The target is a bacterial YdhG-like domain-containing protein, with this sequence: MGRSRNTTDWTDASVDDFIAGQPSEKVRADSRALIELMSRITGEAPRMWGPTIVGFGSYHYRYASGREGDAPLAAFSPRRPELVIYVTPEALDAETMAGLGKHRATKACVYVKQLDDVNLDVLATLVERSISVAESTYPQDRS

The starting nanobody, numbered sequentially along its chain rather than by an antibody scheme, is: QVQLVESGGGLVQPGRSLRLSCAASGYTGIIGKMAWYRQAPGKQRELVASIFLSGLTNYADSVKGRFTISRDNGKNTVYLQMNSLKPEDTAVYYCNVGITGYWGQGTQVTVSS

The two are predicted to dock like this:
């Protein structure tokens, strides 16, 4: 199995240009709403993480194997036909997900077709919980 | 220019309480996350507690049940109520706003008999 995820890194590509290039006005508007929400939660400006992920903040992880790297504390990607919100798996609890609205989820991703389908306060709580899990799991040297 | 001013540190005996405060000024917009970190001599800075605008909190295991973080959004101020203090809580406590954003100068807490 090839290794593809630990070669993803921050880029200097324009977030504005990436969003402007999305295929529909609904996707562009939803992406800007996610930028506002995630910037507010993290206090960080959006940056491109690889070619298609908009990320906010950074944390360093180290697995038990000794493998380590960096990742965004909050992130999303417009991936037709859905928006992908990246979360830590431990943030996905049944009560939160039941209140979120229309979605599907995998271990680390929540997929929504449009933000009109979800409760944005619940989505914000999910993102906050995901950040808390990441920082608790991987204590950061912030000095 | 954002400034964070911590207060409330000091020297106390084990079992006593302290309340730390940190006021943020000059921050533009809504502060989404506020936190307290601490650094003991010879150790790395560690998260003590954090609080989001929603009221969601997170605590280090070593302080759960003894420390309470709270915030006053009207004053952009975060507090840390530290009860049942132990010598191992001795550290410089730092206020933090945002993820990598702004830090105070720190306030010393010393717990010693």
């Amino acid at each position: 199995m090839g290794r593809s995820r630990n070669t993803t890194d921050w880029t200097d590509a324009s977030v504005d240009d990436f969003i402007a290039g999305q295929p529909s006005e609904k996707v562009r508007a939803d992406s800007r709403a996610l930028i506002e929400l995630m910037s507010r939660i993290t206090g960080e400006a959006p940056r491109m993480w690889g070619p298609t992920i908009v990320g906010f903040g950074s944390y360093h992880y180290r697995y038990a194997s000794g493998r380590e790297g960096d990742a965004p504390l909050a992130a999303f990607s417009p991936r037709r036909p859905e928006l992908v919100i990246y979360v830590t798996p431990e943030a996905l609890d049944a009560e939160t997900m039941a209140g979120l609205g229309k979605h599907r989820a995998t271990k680390a991703c929540v997929y929504v077709k449009q933000l009109d389908d979800v409760n944005l306060d619940v989505l914000a709580t999910l993102v906050e919980r995901s950040i808390s899990v990441a920082e608790s799991t991987y204590p950061q040297d912030r000095s | 220019q954002v400034q964070l001013v911590e207060s409330g540190g000091g020297l106390v005996q084990p079992g006593r309480s302290l309340r730390l405060s940190c006021a943020a000024s000059g921050y533009t917009g809504i502060i989404g996350k506020m936190a307290w970190y601490r650094q003991a001599p010879g150790k790395q800075r560690e998260l003590v507690a954090s609080i989001f605008l929603s009221g969601l909190t997170n605590y280090a295991d070593s302080v759960k049940g003894r420390f309470t973080i709270s915030r006053d959004n009207g004053k952009n101020t975060v507090y840390l109520q530290m009860n049942s203090l132990k010598p191992e809580d001795t550290a410089v406590y730092y206020c933090n706003v945002g993820i990598t954003g702004y830090w105070g100068q720190g306030t010393q807490v010393t717990v010693s008999s």

Every structure here is a computer model, and every effect on binding is predicted from those models rather than measured.

The first round puts aspartate in place of Thr100 in the binder's CDR3. Judged against the starting design, this edit confers improved predicted binding. Thr100 hydrogen-bonds to the target's Glu44, whereas aspartate only brushes Glu44 and Arg142, and the binder's framework loses its contacts with target Asp141 and Ser143. A negative charge may suit the neighbourhood of Arg142, but the contacts do not explain the gain. This variant becomes the working design.

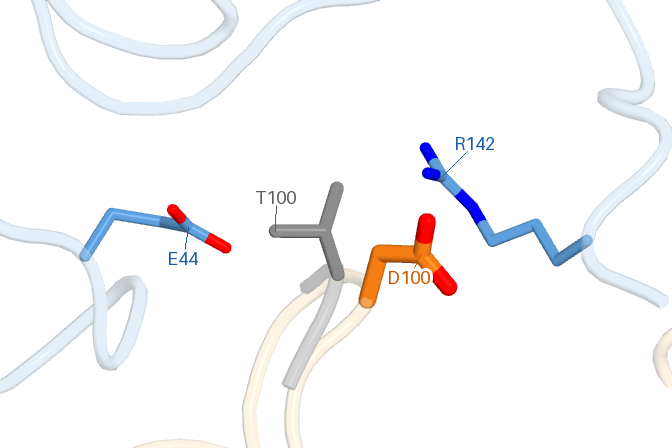
Aspartate in place of Thr100 near target Glu44 and Arg142, with the old side chain gray, the new one orange and target residues blue. Here and below, any dashes link polar atoms that lie close in one sampled model; a bond that most other predictions lack is treated as absent in the text.

The next round combines leucine in place of Gly32 in CDR1 with asparagine in place of Phe52 in CDR2. In a word, the prediction is worse, and by a wide margin. Gly32 makes a backbone-to-backbone hydrogen bond with target Arg40, while Phe52 lies against target Ile41, Glu128 and Ile131. The variant cannot be placed reliably on the target, and this round cannot divide the blame. Both edits are dropped.

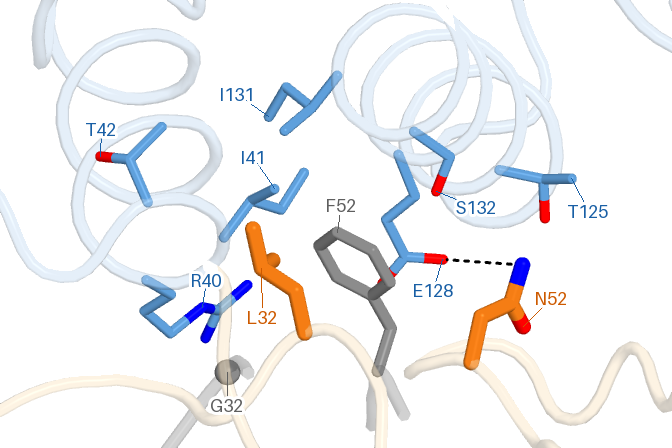
Leucine in place of Gly32 and asparagine in place of Phe52, with target Arg40, Ile41, Glu128 and Ile131.

If the binder takes lysine in place of Tyr27 in CDR1 and alanine in place of Gly98 in CDR3, the complex is expected to form far less readily. Tyr27 grazes target Gly43, and lysine finds no consistent partner. Gly98 grazes target Thr42; alanine also skims Gly43 and Glu44, while the binder's Ile99 loses touch with Glu44. The added methyl group may crowd this target loop, though neither edit is tested alone. Neither is kept.

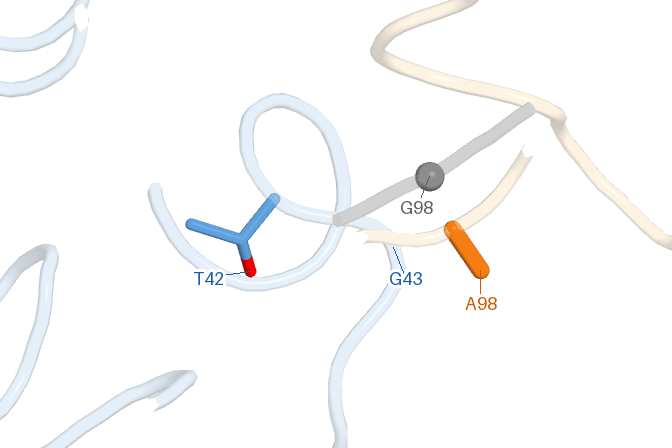
Alanine in place of Gly98, beside target Thr42 and Gly43.

Threonine in place of Ile30 in CDR1, together with glutamine in place of Gly101 in CDR3, improves predicted binding over the working design. Threonine keeps isoleucine's contact with target Arg40. Gly101 has no regular partner, but glutamine reaches target Gly43 and hydrogen-bonds to its backbone, and the framework's Gln44 regains target Asp141. The new bond is a plausible source of the gain, although the edits cannot be credited separately. Both enter the working design.

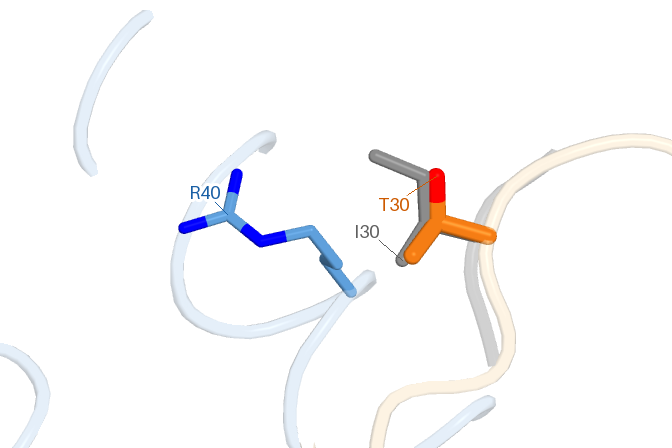
Threonine in place of Ile30, beside target Arg40.

Summed up in a word, isoleucine in place of Leu56 in CDR2 is predicted to be neutral. Leucine rests against target Glu128 and Arg129, and its isomer against Thr125 and Arg129. Elsewhere, binder Asn58 loses its contact with target Ser132, while binder Arg45 recovers Ser143. These exchanges appear to cancel, and the working design keeps leucine.

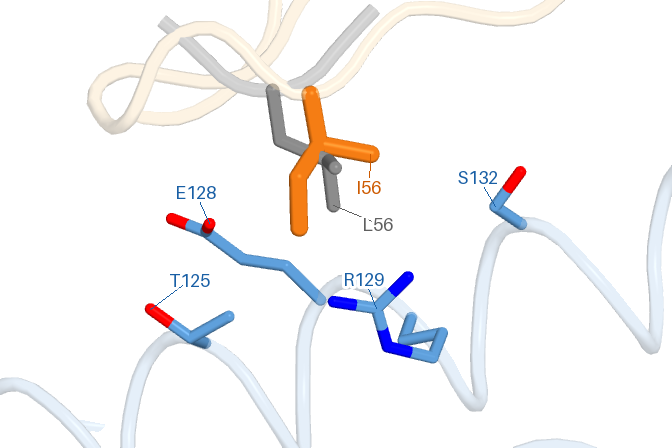
Isoleucine in place of Leu56, with target Thr125, Glu128, Arg129 and Ser132.

With tyrosine in place of Leu56 and serine in place of Asp100, the complex is expected to form less readily. Tyrosine holds on to target Arg129 but trades Glu128 for Ser132. Asp100, which in the working design now lies against target Arg142, gives way to an uncharged residue that hardly reaches it. Either the bulky ring or the missing charge could be responsible, and both edits are discarded.

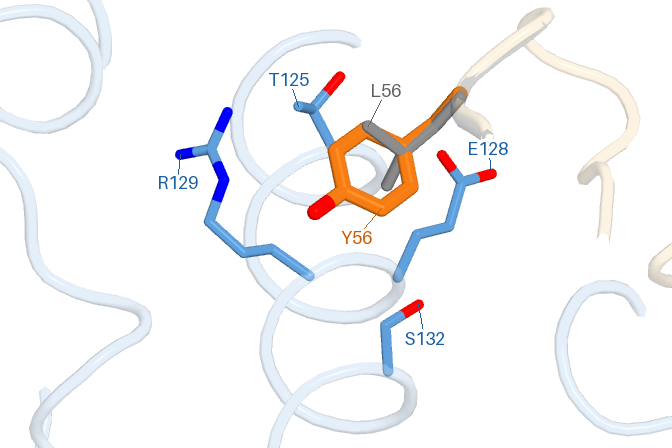
Tyrosine in place of Leu56, with target Glu128, Arg129 and Ser132.

Judged against the working design, valine in place of Lys33 in CDR1 confers greatly diminished predicted binding. Lysine forms a salt bridge with target Glu135. Valine is short and uncharged, so it cannot do the same, and no dependable binding arrangement emerges. Because this edit is made alone, it points to the charge pair as an anchor of the interface. Lysine stays.

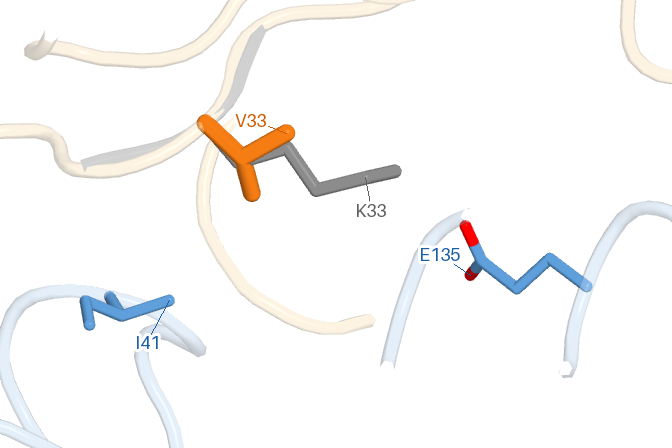
Valine in place of Lys33, laid onto the earlier design's pose, with target Ile41 and Glu135.

The verdict on leucine in place of both Phe52 and Ile99 is that predicted binding is much worse. Phe52 covers the patch around target Ile41 and Ile131. Ile99, in CDR3, makes a backbone-to-backbone hydrogen bond with target Thr42 and nestles against Thr42, Glu44 and Leu73. Both positions stay hydrophobic, yet the variant has no trustworthy placement, suggesting that shape matters at one or both. The pair is set aside.

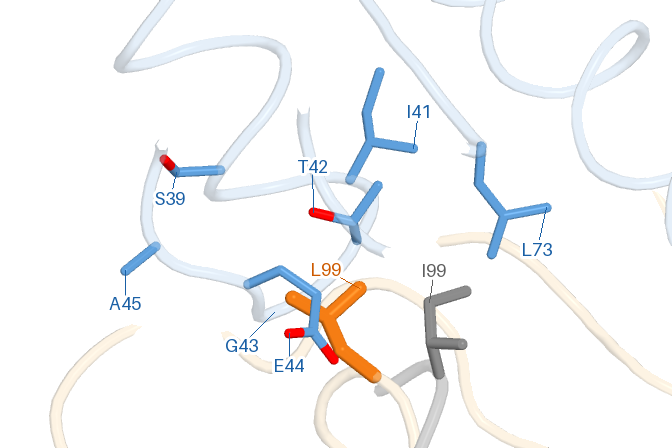
Leucine in place of Ile99, laid onto the earlier design's pose, with target Thr42, Glu44 and Leu73.

If the binder receives only isoleucine in place of Phe52, the complex is predicted to form much less readily. The model settles on no convincing way to seat it. A smaller, branched side chain probably cannot reproduce the broad, flat surface that the ring presents to target Ile41, Glu128 and Ile131, so hydrophobicity alone seems insufficient here. Phenylalanine is retained.

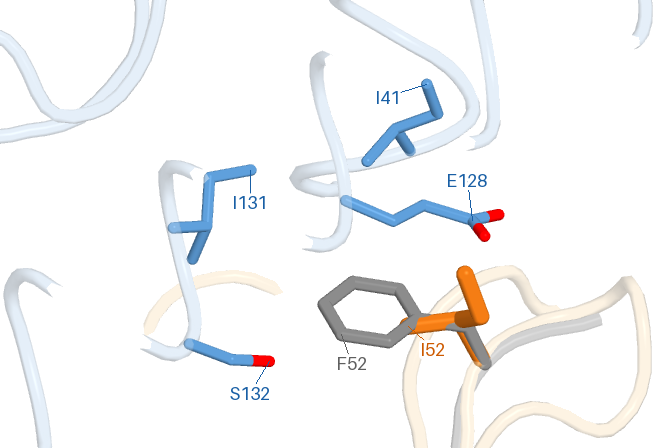
Isoleucine in place of Phe52, laid onto the earlier design's pose, with target Ile41, Glu128 and Ile131.

Compared with the working design, valine in place of Gly32 sharply reduces predicted binding. Valine touches target Arg40 and Ile41, but the backbone hydrogen bond to Arg40 disappears, binder Thr30 loses Arg40, and Phe52 loses Ile41. Gains elsewhere, including a salt bridge from Asp100 to target Arg142, do not compensate. Glycine's lack of a side chain likely lets the backbones approach closely, which fits the earlier variant with leucine here too. Gly32 stays.

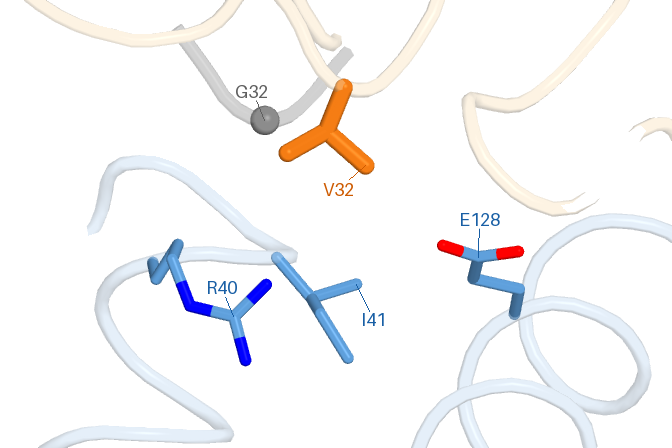
Valine in place of Gly32, with target Arg40, Ile41 and Glu128.

For alanine in place of Ser54 in CDR2, the prediction in brief is far worse. Serine hydrogen-bonds to target Glu128, and alanine is simply serine without the hydroxyl group. That small deletion leaves the binder without a credible position on the target, which suggests the bond matters a great deal. The edit is not kept.

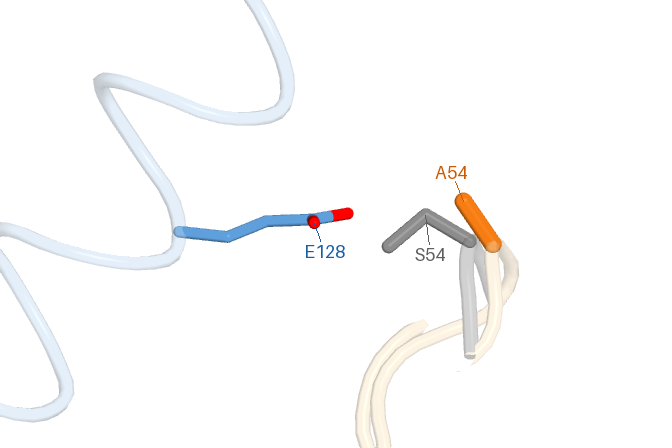
Alanine in place of Ser54, laid onto the earlier design's pose, with target Glu128.

Given alanine in place of Thr30 and glycine in place of Ser54, the binder is expected to form its complex far less readily. Alanine makes only glancing contact with target Arg40, and glycine, lacking serine's bond to Glu128, has no lasting contact at all. The previous round makes the missing hydroxyl a likely cause, though the shorter residue at position 30 may contribute. The working design is unchanged.

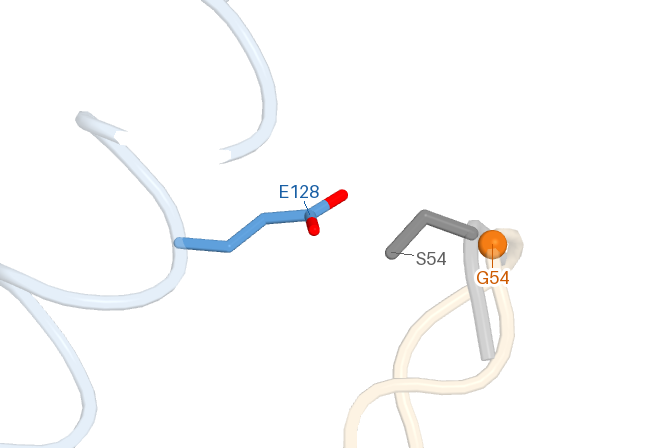
Glycine in place of Ser54, near target Glu128.

Against the working design, tryptophan in place of Ser54 with leucine in place of Ile99 confers much weaker predicted binding. Tryptophan spreads across target Leu37, Ile41, Asp121, Ala124 and Glu128, hydrogen-bonding to Asp121 and, through a backbone group, to Glu128. Meanwhile, leucine touches only Thr42 and lacks isoleucine's backbone bond, Phe52 loses target Ile41, and Thr30 loses Arg40. The new contacts seem to come at the expense of more valuable ones, though either edit could be the cause. Both are dropped.

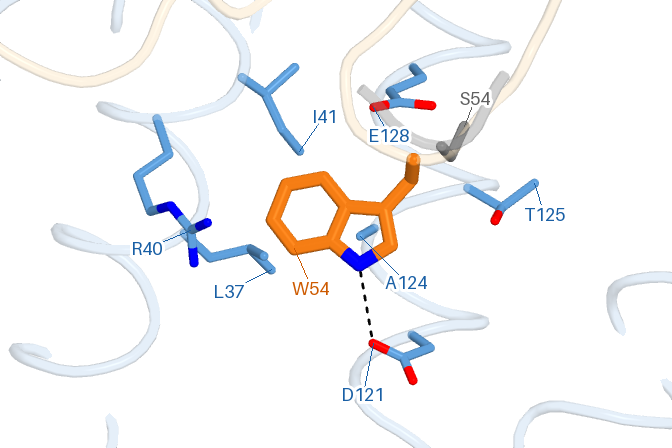
Tryptophan in place of Ser54, with target Leu37, Ile41, Asp121, Ala124 and Glu128.

If one word has to cover arginine in place of Lys33, the prediction is better. The salt bridge with target Glu135 persists, and no other contact changes. Arginine's longer reach and flat guanidinium group may engage the carboxylate more favorably, although the contacts alone do not show why it wins. Together with the valine result, this argues for a long, positive side chain. Arg33 joins the working design.

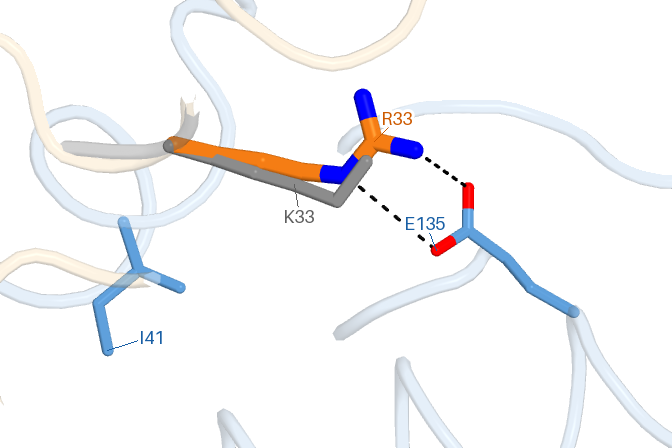
Arginine in place of Lys33, with target Ile41 and Glu135.

With glycine in place of Thr30, the complex is predicted to form less readily. The contact with target Arg40 fades to a light touch. Binder Arg33 gains a backbone hydrogen bond with target Ile41, but Gln101 loses its hold on Gly43. Isoleucine and threonine both lean on Arg40, while alanine and glycine scarcely do, so some side-chain bulk seems useful here. Threonine remains.

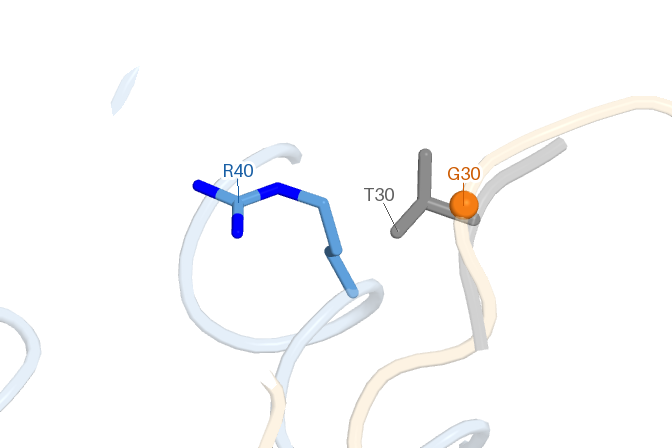
Glycine in place of Thr30, beside target Arg40.

Judged against the working design, asparagine in place of Phe52, this time alone, greatly diminishes predicted binding. A small polar amide is a poor substitute for a ring lying on target Ile41 and Ile131, and once more the binder cannot be positioned with confidence. This edit could by itself account for the earlier result in which it accompanied leucine at position 32. Phe52 is kept.

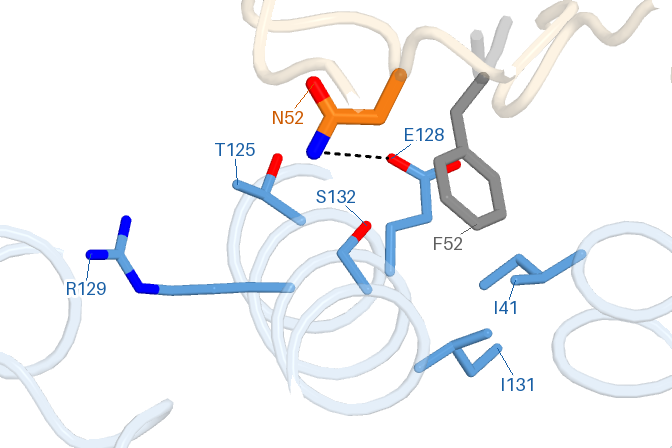
Asparagine in place of Phe52, with target Ile41, Glu128 and Ile131.

In a word, isoleucine in place of Leu53 in CDR2 is neutral for predicted binding. Leucine just skims target Glu128, and isoleucine skims both Glu128 and Arg40. The position appears peripheral enough to accept either isomer, and leucine is left in place.

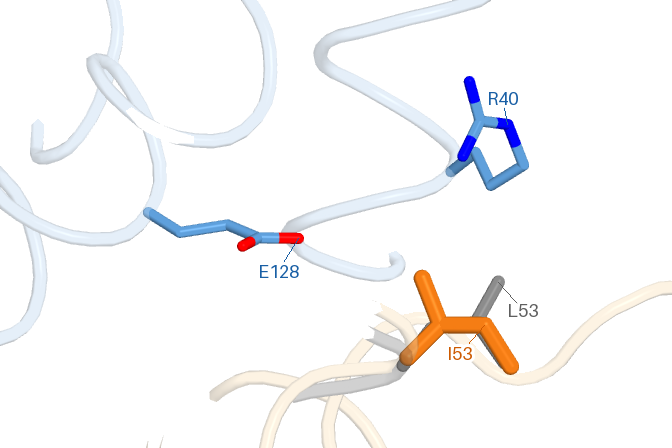
Isoleucine in place of Leu53, with target Arg40 and Glu128.

The best design overall carries threonine in place of Ile30, arginine in place of Lys33, aspartate in place of Thr100 and glutamine in place of Gly101. It is predicted to bind far better than the starting nanobody, and its interface is modelled with confidence.

Its sequence is: QVQLVESGGGLVQPGRSLRLSCAASGYTGTIGRMAWYRQAPGKQRELVASIFLSGLTNYADSVKGRFTISRDNGKNTVYLQMNSLKPEDTAVYYCNVGIDQYWGQGTQVTVSS

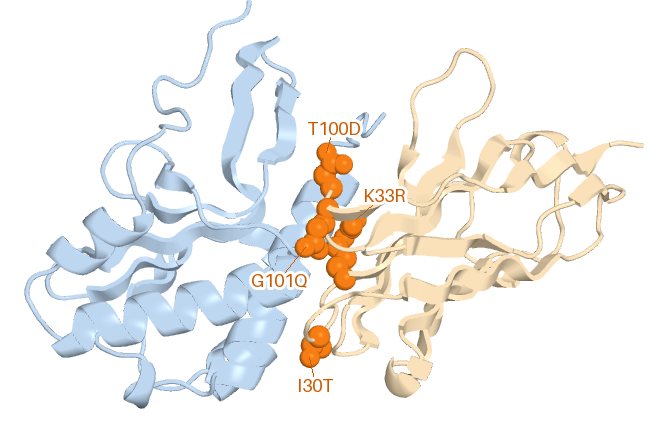
The final complex, with the target pale blue, the binder pale orange and the side chains that differ from the start as orange spheres.

Against this target, the predictions favor a binder with phenylalanine at position 52 to cover target Ile41 and Ile131, serine at 54 to hydrogen-bond with Glu128, and a positive residue at 33, preferably arginine, to pair with Glu135. They favor glycine at 32, where the backbone meets target Arg40, and a side chain such as threonine at 30 to rest against that same arginine.

In CDR3, the favored design keeps Ile99 against target Thr42, Glu44 and Leu73, prefers aspartate to threonine at 100, and reaches target Gly43 with Gln101, although the effects at 99 and 101 are never isolated. Binder Asn58 adds a hydrogen bond to target Ser136, and the framework touches Asp141 through Ser143, but these binder positions are untested. Positions 53 and 56 accept leucine or isoleucine.

The predictions argue against replacing the ring at 52 with a smaller aliphatic or polar group, adding bulk at 32, removing the charge at 33 or the hydroxyl at 54, and trimming 30 to glycine. They also caution against accepting new contacts that come with the loss of these established ones.